The target is an RNA polymerase sigma-70 region 2 domain-containing protein from Acholeplasmatales.

Target sequence: MTSEDISLLKQKDEATFNEFYNKYHKLFFSIIYKTIKNFQVTEELVIDVFCKILEDLDQYRGGNFKYWCITIAKNMAYMYLRKVIQERQTMEKYVEMETTKTDDSDKPDTVSEELLTEIKAIVDGETYEIIIMHLVQNLKFREIAVTKNMTTSSVIGKYDRGIKKIRSRIDYESYR

Starting nanobody (VHH), numbered sequentially: EVQLVESGGGLVQAGGSLRLSCVASGIRSGRRIIAWYRQPPGNERDWVATIIRKYTMYADSVKGRFTVSRDNAKNTLYLQMNSLEPEDTATYYCWDWVADIWGQGTLVTVSS

All structures and effects on binding here are computed estimates, and none has been tested experimentally.

## Design 1: R31H and R53N

Modeling R31H with R53N suggests poorer binding to the target. In the starting binder, Arg31 in CDR1 forms a salt bridge with target Glu44, while Arg53 in CDR2 pairs with target Asp48 and rests against Cys51. The mutant cannot be placed confidently. Removing two positive charges opposite an acidic helix is the likely problem, though neither mutation can be blamed individually. The start remains the parent sequence.

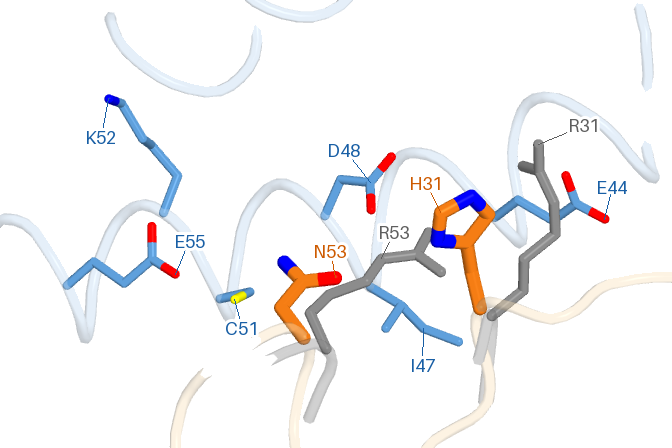
R31H and R53N on the parent's pose, with old side chains gray, new ones orange, and target residues, including Glu44, Asp48 and Cys51, blue. In every panel, a dashed line is a polar contact in that particular model; the text follows the consensus of the predictions, so the two can differ.

## Design 2: I33F

Next is I33F, and predicted affinity worsens. The binder's Ile33, in CDR1, sits against a hydrophobic patch made of target Phe17, Tyr21 and Ile47. Phenylalanine is hydrophobic too, yet gives no reliable pose, so its larger, rigid ring may not fit the space. Ile33 stays.

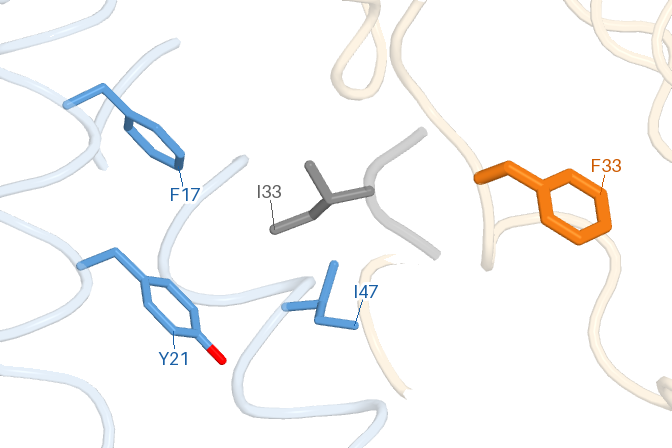
I33F overlaid on the parent's pose, with target Phe17, Tyr21 and Ile47.

## Design 3: S29L

Binding after S29L is predicted to be reduced. Ser29 in the binder's CDR1 has no stable contact with the target, but the leucine version leaves the binding pose uncertain. The contacts don't explain this, and the mutation is dropped.

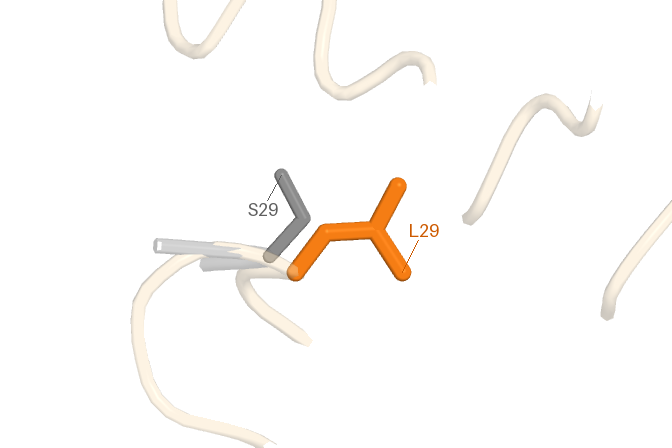
S29L, with no target residue near enough to draw.

## Design 4: W97Y

All told, the W97Y variant is predicted to bind far more strongly. Trp97 in the binder's CDR3 lies against target Phe17, Asn18 and Tyr21. Tyrosine keeps those contacts and adds a hydrogen bond to Asn18.

Elsewhere, binder Arg53 gains a salt bridge to target Glu44 and contact with Ile47, binder Met57 reaches target Phe17, and binder Val98 leaves target Tyr21. The smaller side chain may let the whole interface settle better, so the hydrogen bond need not be the full explanation. This becomes the parent sequence.

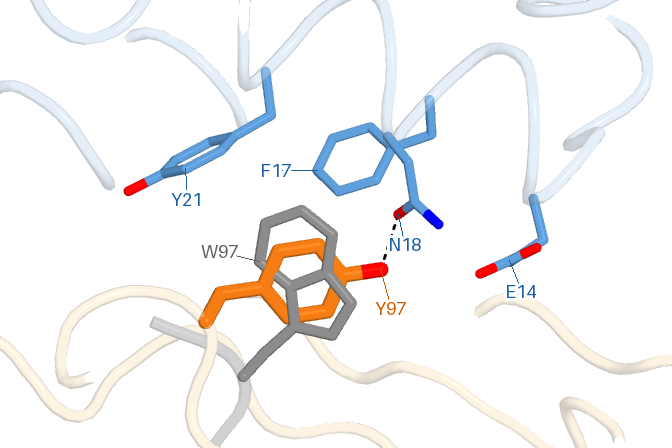
W97Y beside target Glu14, Phe17, Asn18 and Tyr21.

## Design 5: M57D

As for M57D, predicted binding suffers badly. Met57 in the binder's CDR2 nestles among target Lys12, Glu14 and Phe17, and with aspartate no dependable pose emerges. A short carboxylate probably cannot replace methionine's flexible, nonpolar surface, and it may also repel Glu14. Met57 is retained.

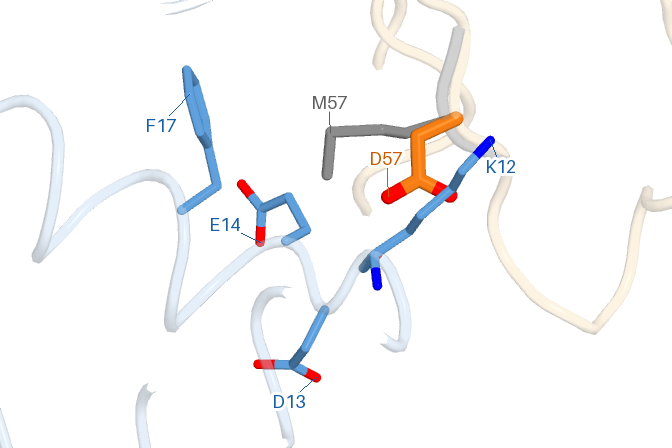
M57D on the parent's pose, near target Lys12, Asp13, Glu14 and Phe17.

## Design 6: I52Y

Honestly, the I52Y mutant looks like a big step backward in the predictions. The binder's Ile52, in CDR2, spans target Phe17 and Cys51, whereas the tyrosine variant has no convincing placement. A bulky ring with a polar tip plausibly crowds this nonpolar spot between helices. The parent sequence stands.

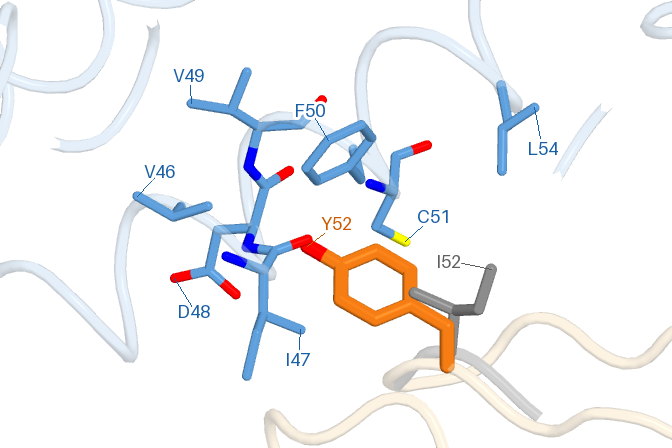
I52Y overlaid on the parent's pose, with target residues including Ile47, Phe50, Cys51 and Leu54.

## Design 7: R28M and R53H

Modeling R28M with R53H suggests much poorer binding. Binder Arg28 in CDR1 only grazes target Glu44, and methionine there makes no lasting contact. Binder Arg53 does much more: it forms salt bridges with target Glu44 and Asp48, hydrogen-bonds to the Glu44 backbone, and lies along Ile47 and Cys51.

Histidine keeps only the Cys51 contact. The pose also shifts, and binder Tyr55 loses target Glu55. The contacts point to Arg53 as the costlier loss, in keeping with design 1, but neither design isolates it. Both mutations are discarded.

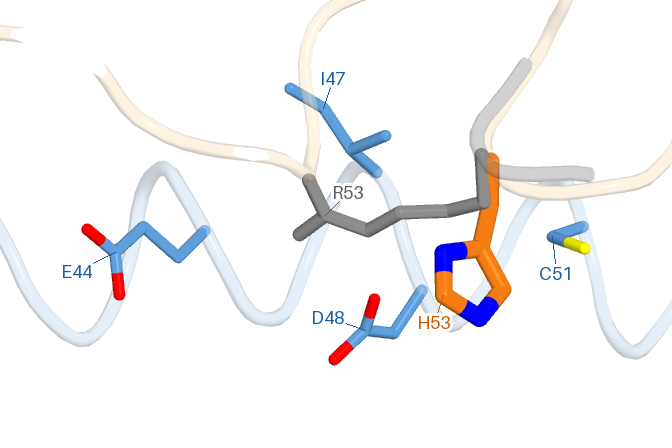
R53H facing target Glu44, Ile47, Asp48 and Cys51.

## Design 8: S29L

S29L returns, now on the W97Y background, and predicted affinity is roughly maintained. Binder Ser29 brushes target Glu44 in this parent, while leucine has no consistent partner. The salt bridge to Glu44 passes from binder Arg53 to Arg31, which may be an even trade. Compared with design 3, this suggests that a mutation's effect can depend on its background. Ser29 stays.

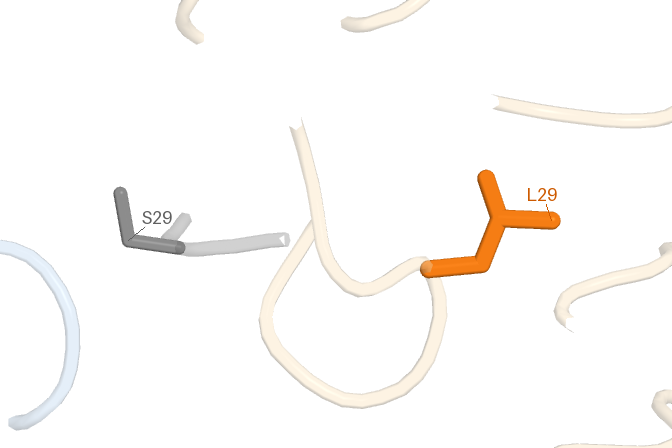
S29L with the parent laid onto the new pose and no target residue in drawing range.

## Design 9: I52L and Y55F

Binding after I52L and Y55F, both in CDR2, is computed to be weaker. Locally, little changes. Binder Leu52 still meets target Phe17 and Cys51, and binder Phe55 keeps tyrosine's contacts with target Lys12, Leu54 and Glu55 while adding Cys51.

Farther off, binder Arg28 and Arg31 replace Arg53 in pairing with target Glu44, and binder Lys54 reaches target Glu55. Hydrogen bonds disappear between the binder's framework Tyr37 and target Glu14, and between binder Thr56 and target Lys12. Those losses may outweigh the gains, though the mutations' separate effects are unknown. Neither is kept.

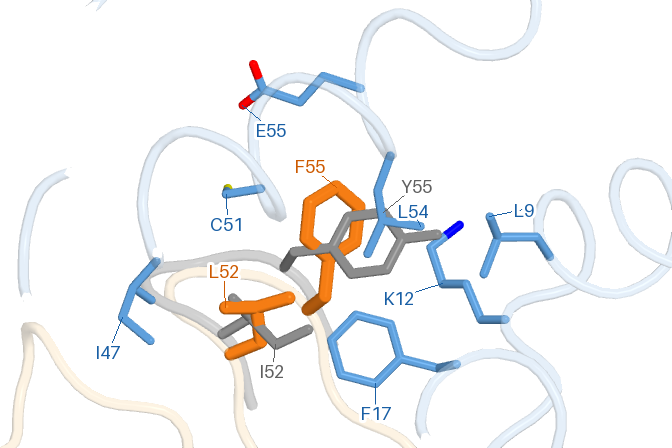
I52L and Y55F among target residues including Lys12, Phe17, Cys51, Leu54 and Glu55.

## Design 10: Y55P

Overall, the Y55P variant is expected to bind far more weakly. The binder's Tyr55 covers target Lys12, Leu54 and Glu55, and the proline version yields no trustworthy pose. Proline removes that broad surface and restricts the backbone, possibly distorting the CDR2 turn. Tyr55 remains.

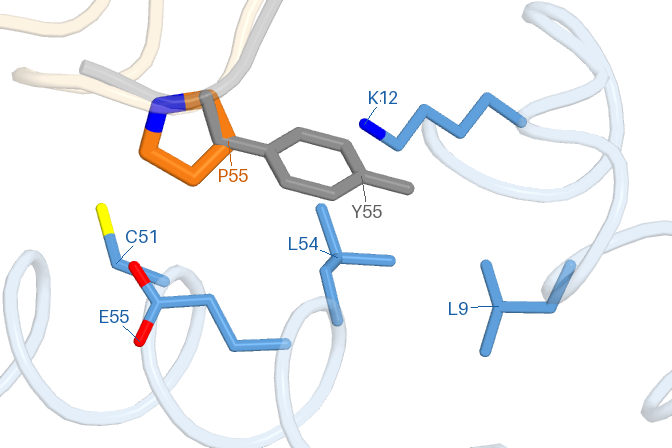
Y55P near target Leu9, Lys12, Cys51, Leu54 and Glu55.

## Design 11: D100Q

With D100Q, modeled binding improves. Asp100 in the binder's CDR3 has no regular target partner, and glutamine only just reaches target Asn22. Meanwhile, binder Tyr55 loses contact with target Glu55. These changes hardly explain the gain, although removing a negative charge may help against an acidic target surface. D100Q joins W97Y in the parent sequence.

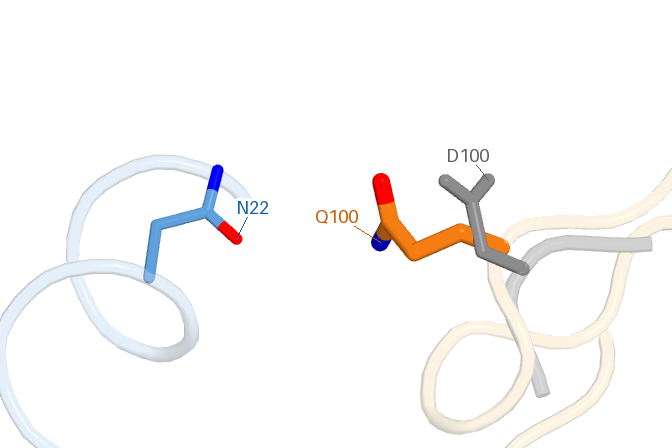
D100Q beside target Asn22.

## Design 12: T56G

Frankly, the T56G mutant looks like a major setback for predicted binding. Thr56 in the binder's CDR2 makes a backbone hydrogen bond to target Lys12, which fades to a glancing contact with glycine. Glycine has the same backbone bonding groups, so threonine may be helping to hold the loop in the necessary shape. The mutation is dropped.

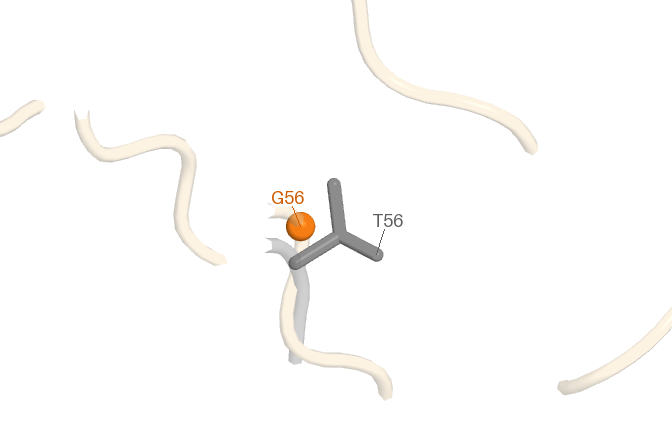
T56G, with no target residue close enough to show.

## Design 13: T50Y and Y97L

Modeling T50Y with Y97L suggests better binding. Thr50 in the binder's CDR2 has no persistent contact, but tyrosine reaches target Glu14, Phe17 and Asn18 and hydrogen-bonds to Asn18. In CDR3, binder Leu97 keeps target Phe17 and Tyr21 while giving up Tyr97's contact and hydrogen bond with Asn18.

In effect, the Asn18 bond moves to another loop, and the smaller leucine may make room for the new ring. Binder Arg31 also trades contact with target Glu44 for a salt bridge to Glu43, and binder Tyr55 regains target Glu55. The credit belongs to the pair, and both enter the parent sequence.

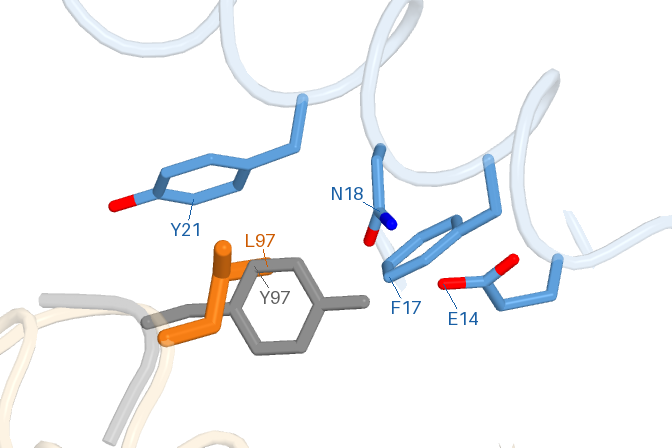
Y97L with target Glu14, Phe17, Asn18 and Tyr21.

## Design 14: R32H

Next is R32H, and predicted affinity worsens sharply. Arg32 in the binder's CDR1 merely skims target Ile47, yet the histidine variant cannot be positioned with confidence. So light a contact doesn't explain the loss, though arginine's charge or its support of the loop might. Arg32 stays.

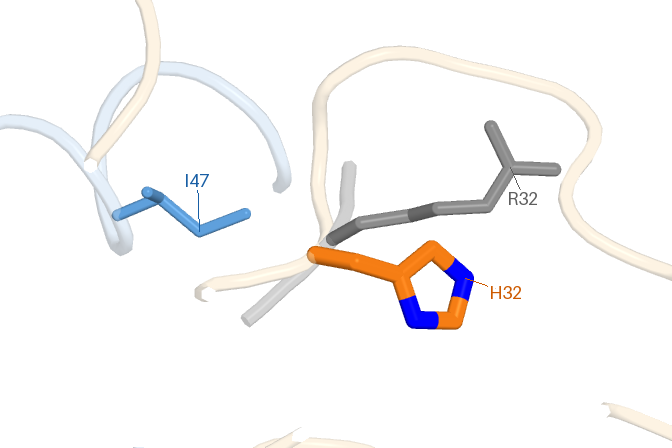
R32H next to target Ile47.

## Design 15: R31N

Binding after R31N is predicted to be greatly reduced. In this parent, binder Arg31 lies against target Glu43 and forms a salt bridge with it. Short, neutral asparagine gives no reliable pose. Here Arg31 is changed alone, unlike in design 1, which strengthens the inference that this acidic stretch wants a long, positive side chain. The parent sequence is unchanged.

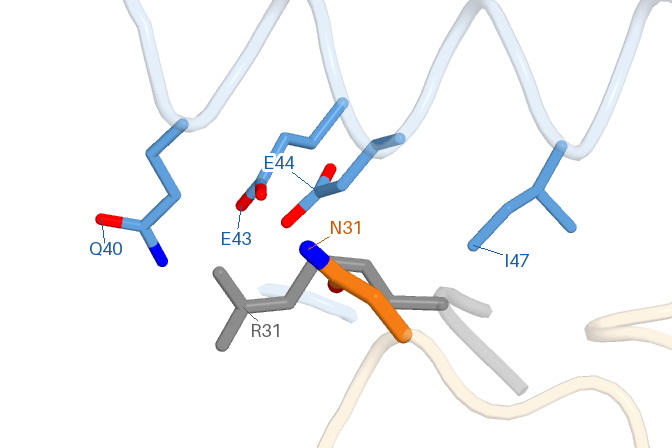
R31N opposite target Gln40, Glu43, Glu44 and Ile47.

## Design 16: M57Y

All told, the M57Y variant is computed to bind much more weakly. Binder Met57 now rests against target Lys12 and Phe17, and tyrosine leaves the complex without a convincing arrangement. Since both a small acid and a large aromatic fare poorly here, the site seems to prefer a slim, flexible, nonpolar chain. Met57 is kept.

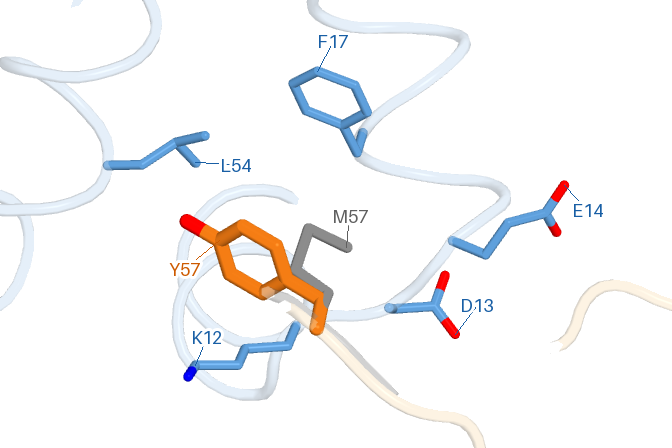
M57Y on the parent's pose, with target Lys12, Asp13, Glu14, Phe17 and Leu54.

## Design 17: T56L

As for T56L, predicted binding suffers heavily. Binder Thr56's backbone hydrogen bond to target Lys12 disappears, and leucine finds no stable contact. Binder Arg31 also loses its salt bridge to target Glu43 and leans on Glu44 instead. Glycine and leucine both lose the Lys12 bond, suggesting that threonine's branched shape or hydroxyl helps position the backbone. Thr56 remains.

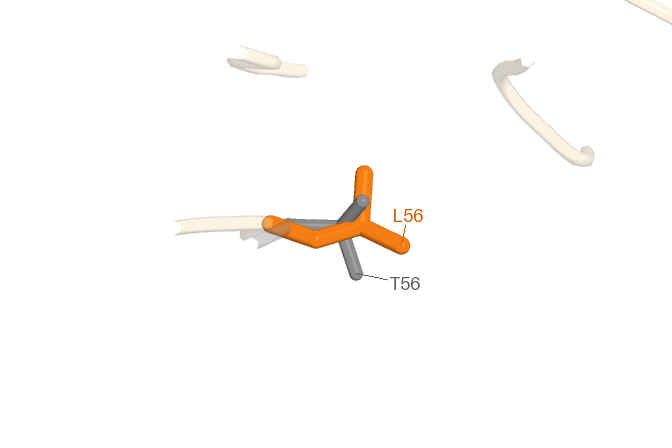
T56L with the parent laid onto the new pose and no target residue near enough to draw.

## The resulting binder

The best overall is design 13, which carries T50Y, W97L (by way of tyrosine) and D100Q. It is predicted to bind far better than the start, and its interface is modeled with confidence.

Final sequence: EVQLVESGGGLVQAGGSLRLSCVASGIRSGRRIIAWYRQPPGNERDWVAYIIRKYTMYADSVKGRFTVSRDNAKNTLYLQMNSLEPEDTATYYCWDLVAQIWGQGTLVTVSS

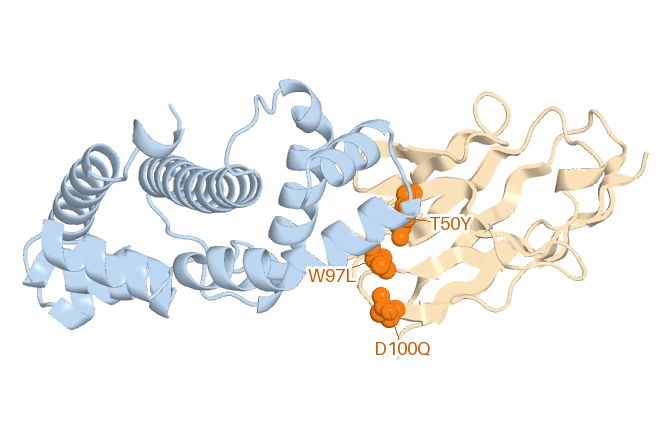
The whole final complex, with the target pale blue, the binder pale orange, and the T50Y, W97L and D100Q side chains as orange spheres.

## What this target wants

The predictions favor compact hydrophobic side chains around target Phe17, Tyr21, Ile47 and Cys51, supplied by binder Ile33, Ile52, Met57 and Leu97. They also favor a tyrosine that hydrogen-bonds to target Asn18, with binder Tyr50 plus Leu97 the best arrangement tried. Alongside, the binder's framework Tyr37 and Trp47 meet target Glu14.

At the acidic helix, the preference is for long, positive side chains, with binder Arg31 pairing with target Glu43 and binder Arg53 with target Asp48. Binder Arg32 and a neutral Gln100 are favored too, despite little direct contact. Near target Lys12, keep the binder's Tyr55 ring and the backbone hydrogen bond from Thr56.

On the binder side, the predictions argue against aromatic rings at positions 33, 52 and 57, an acid at 57, proline at 55, glycine or leucine at 56, and shorter, neutral replacements for the interface arginines.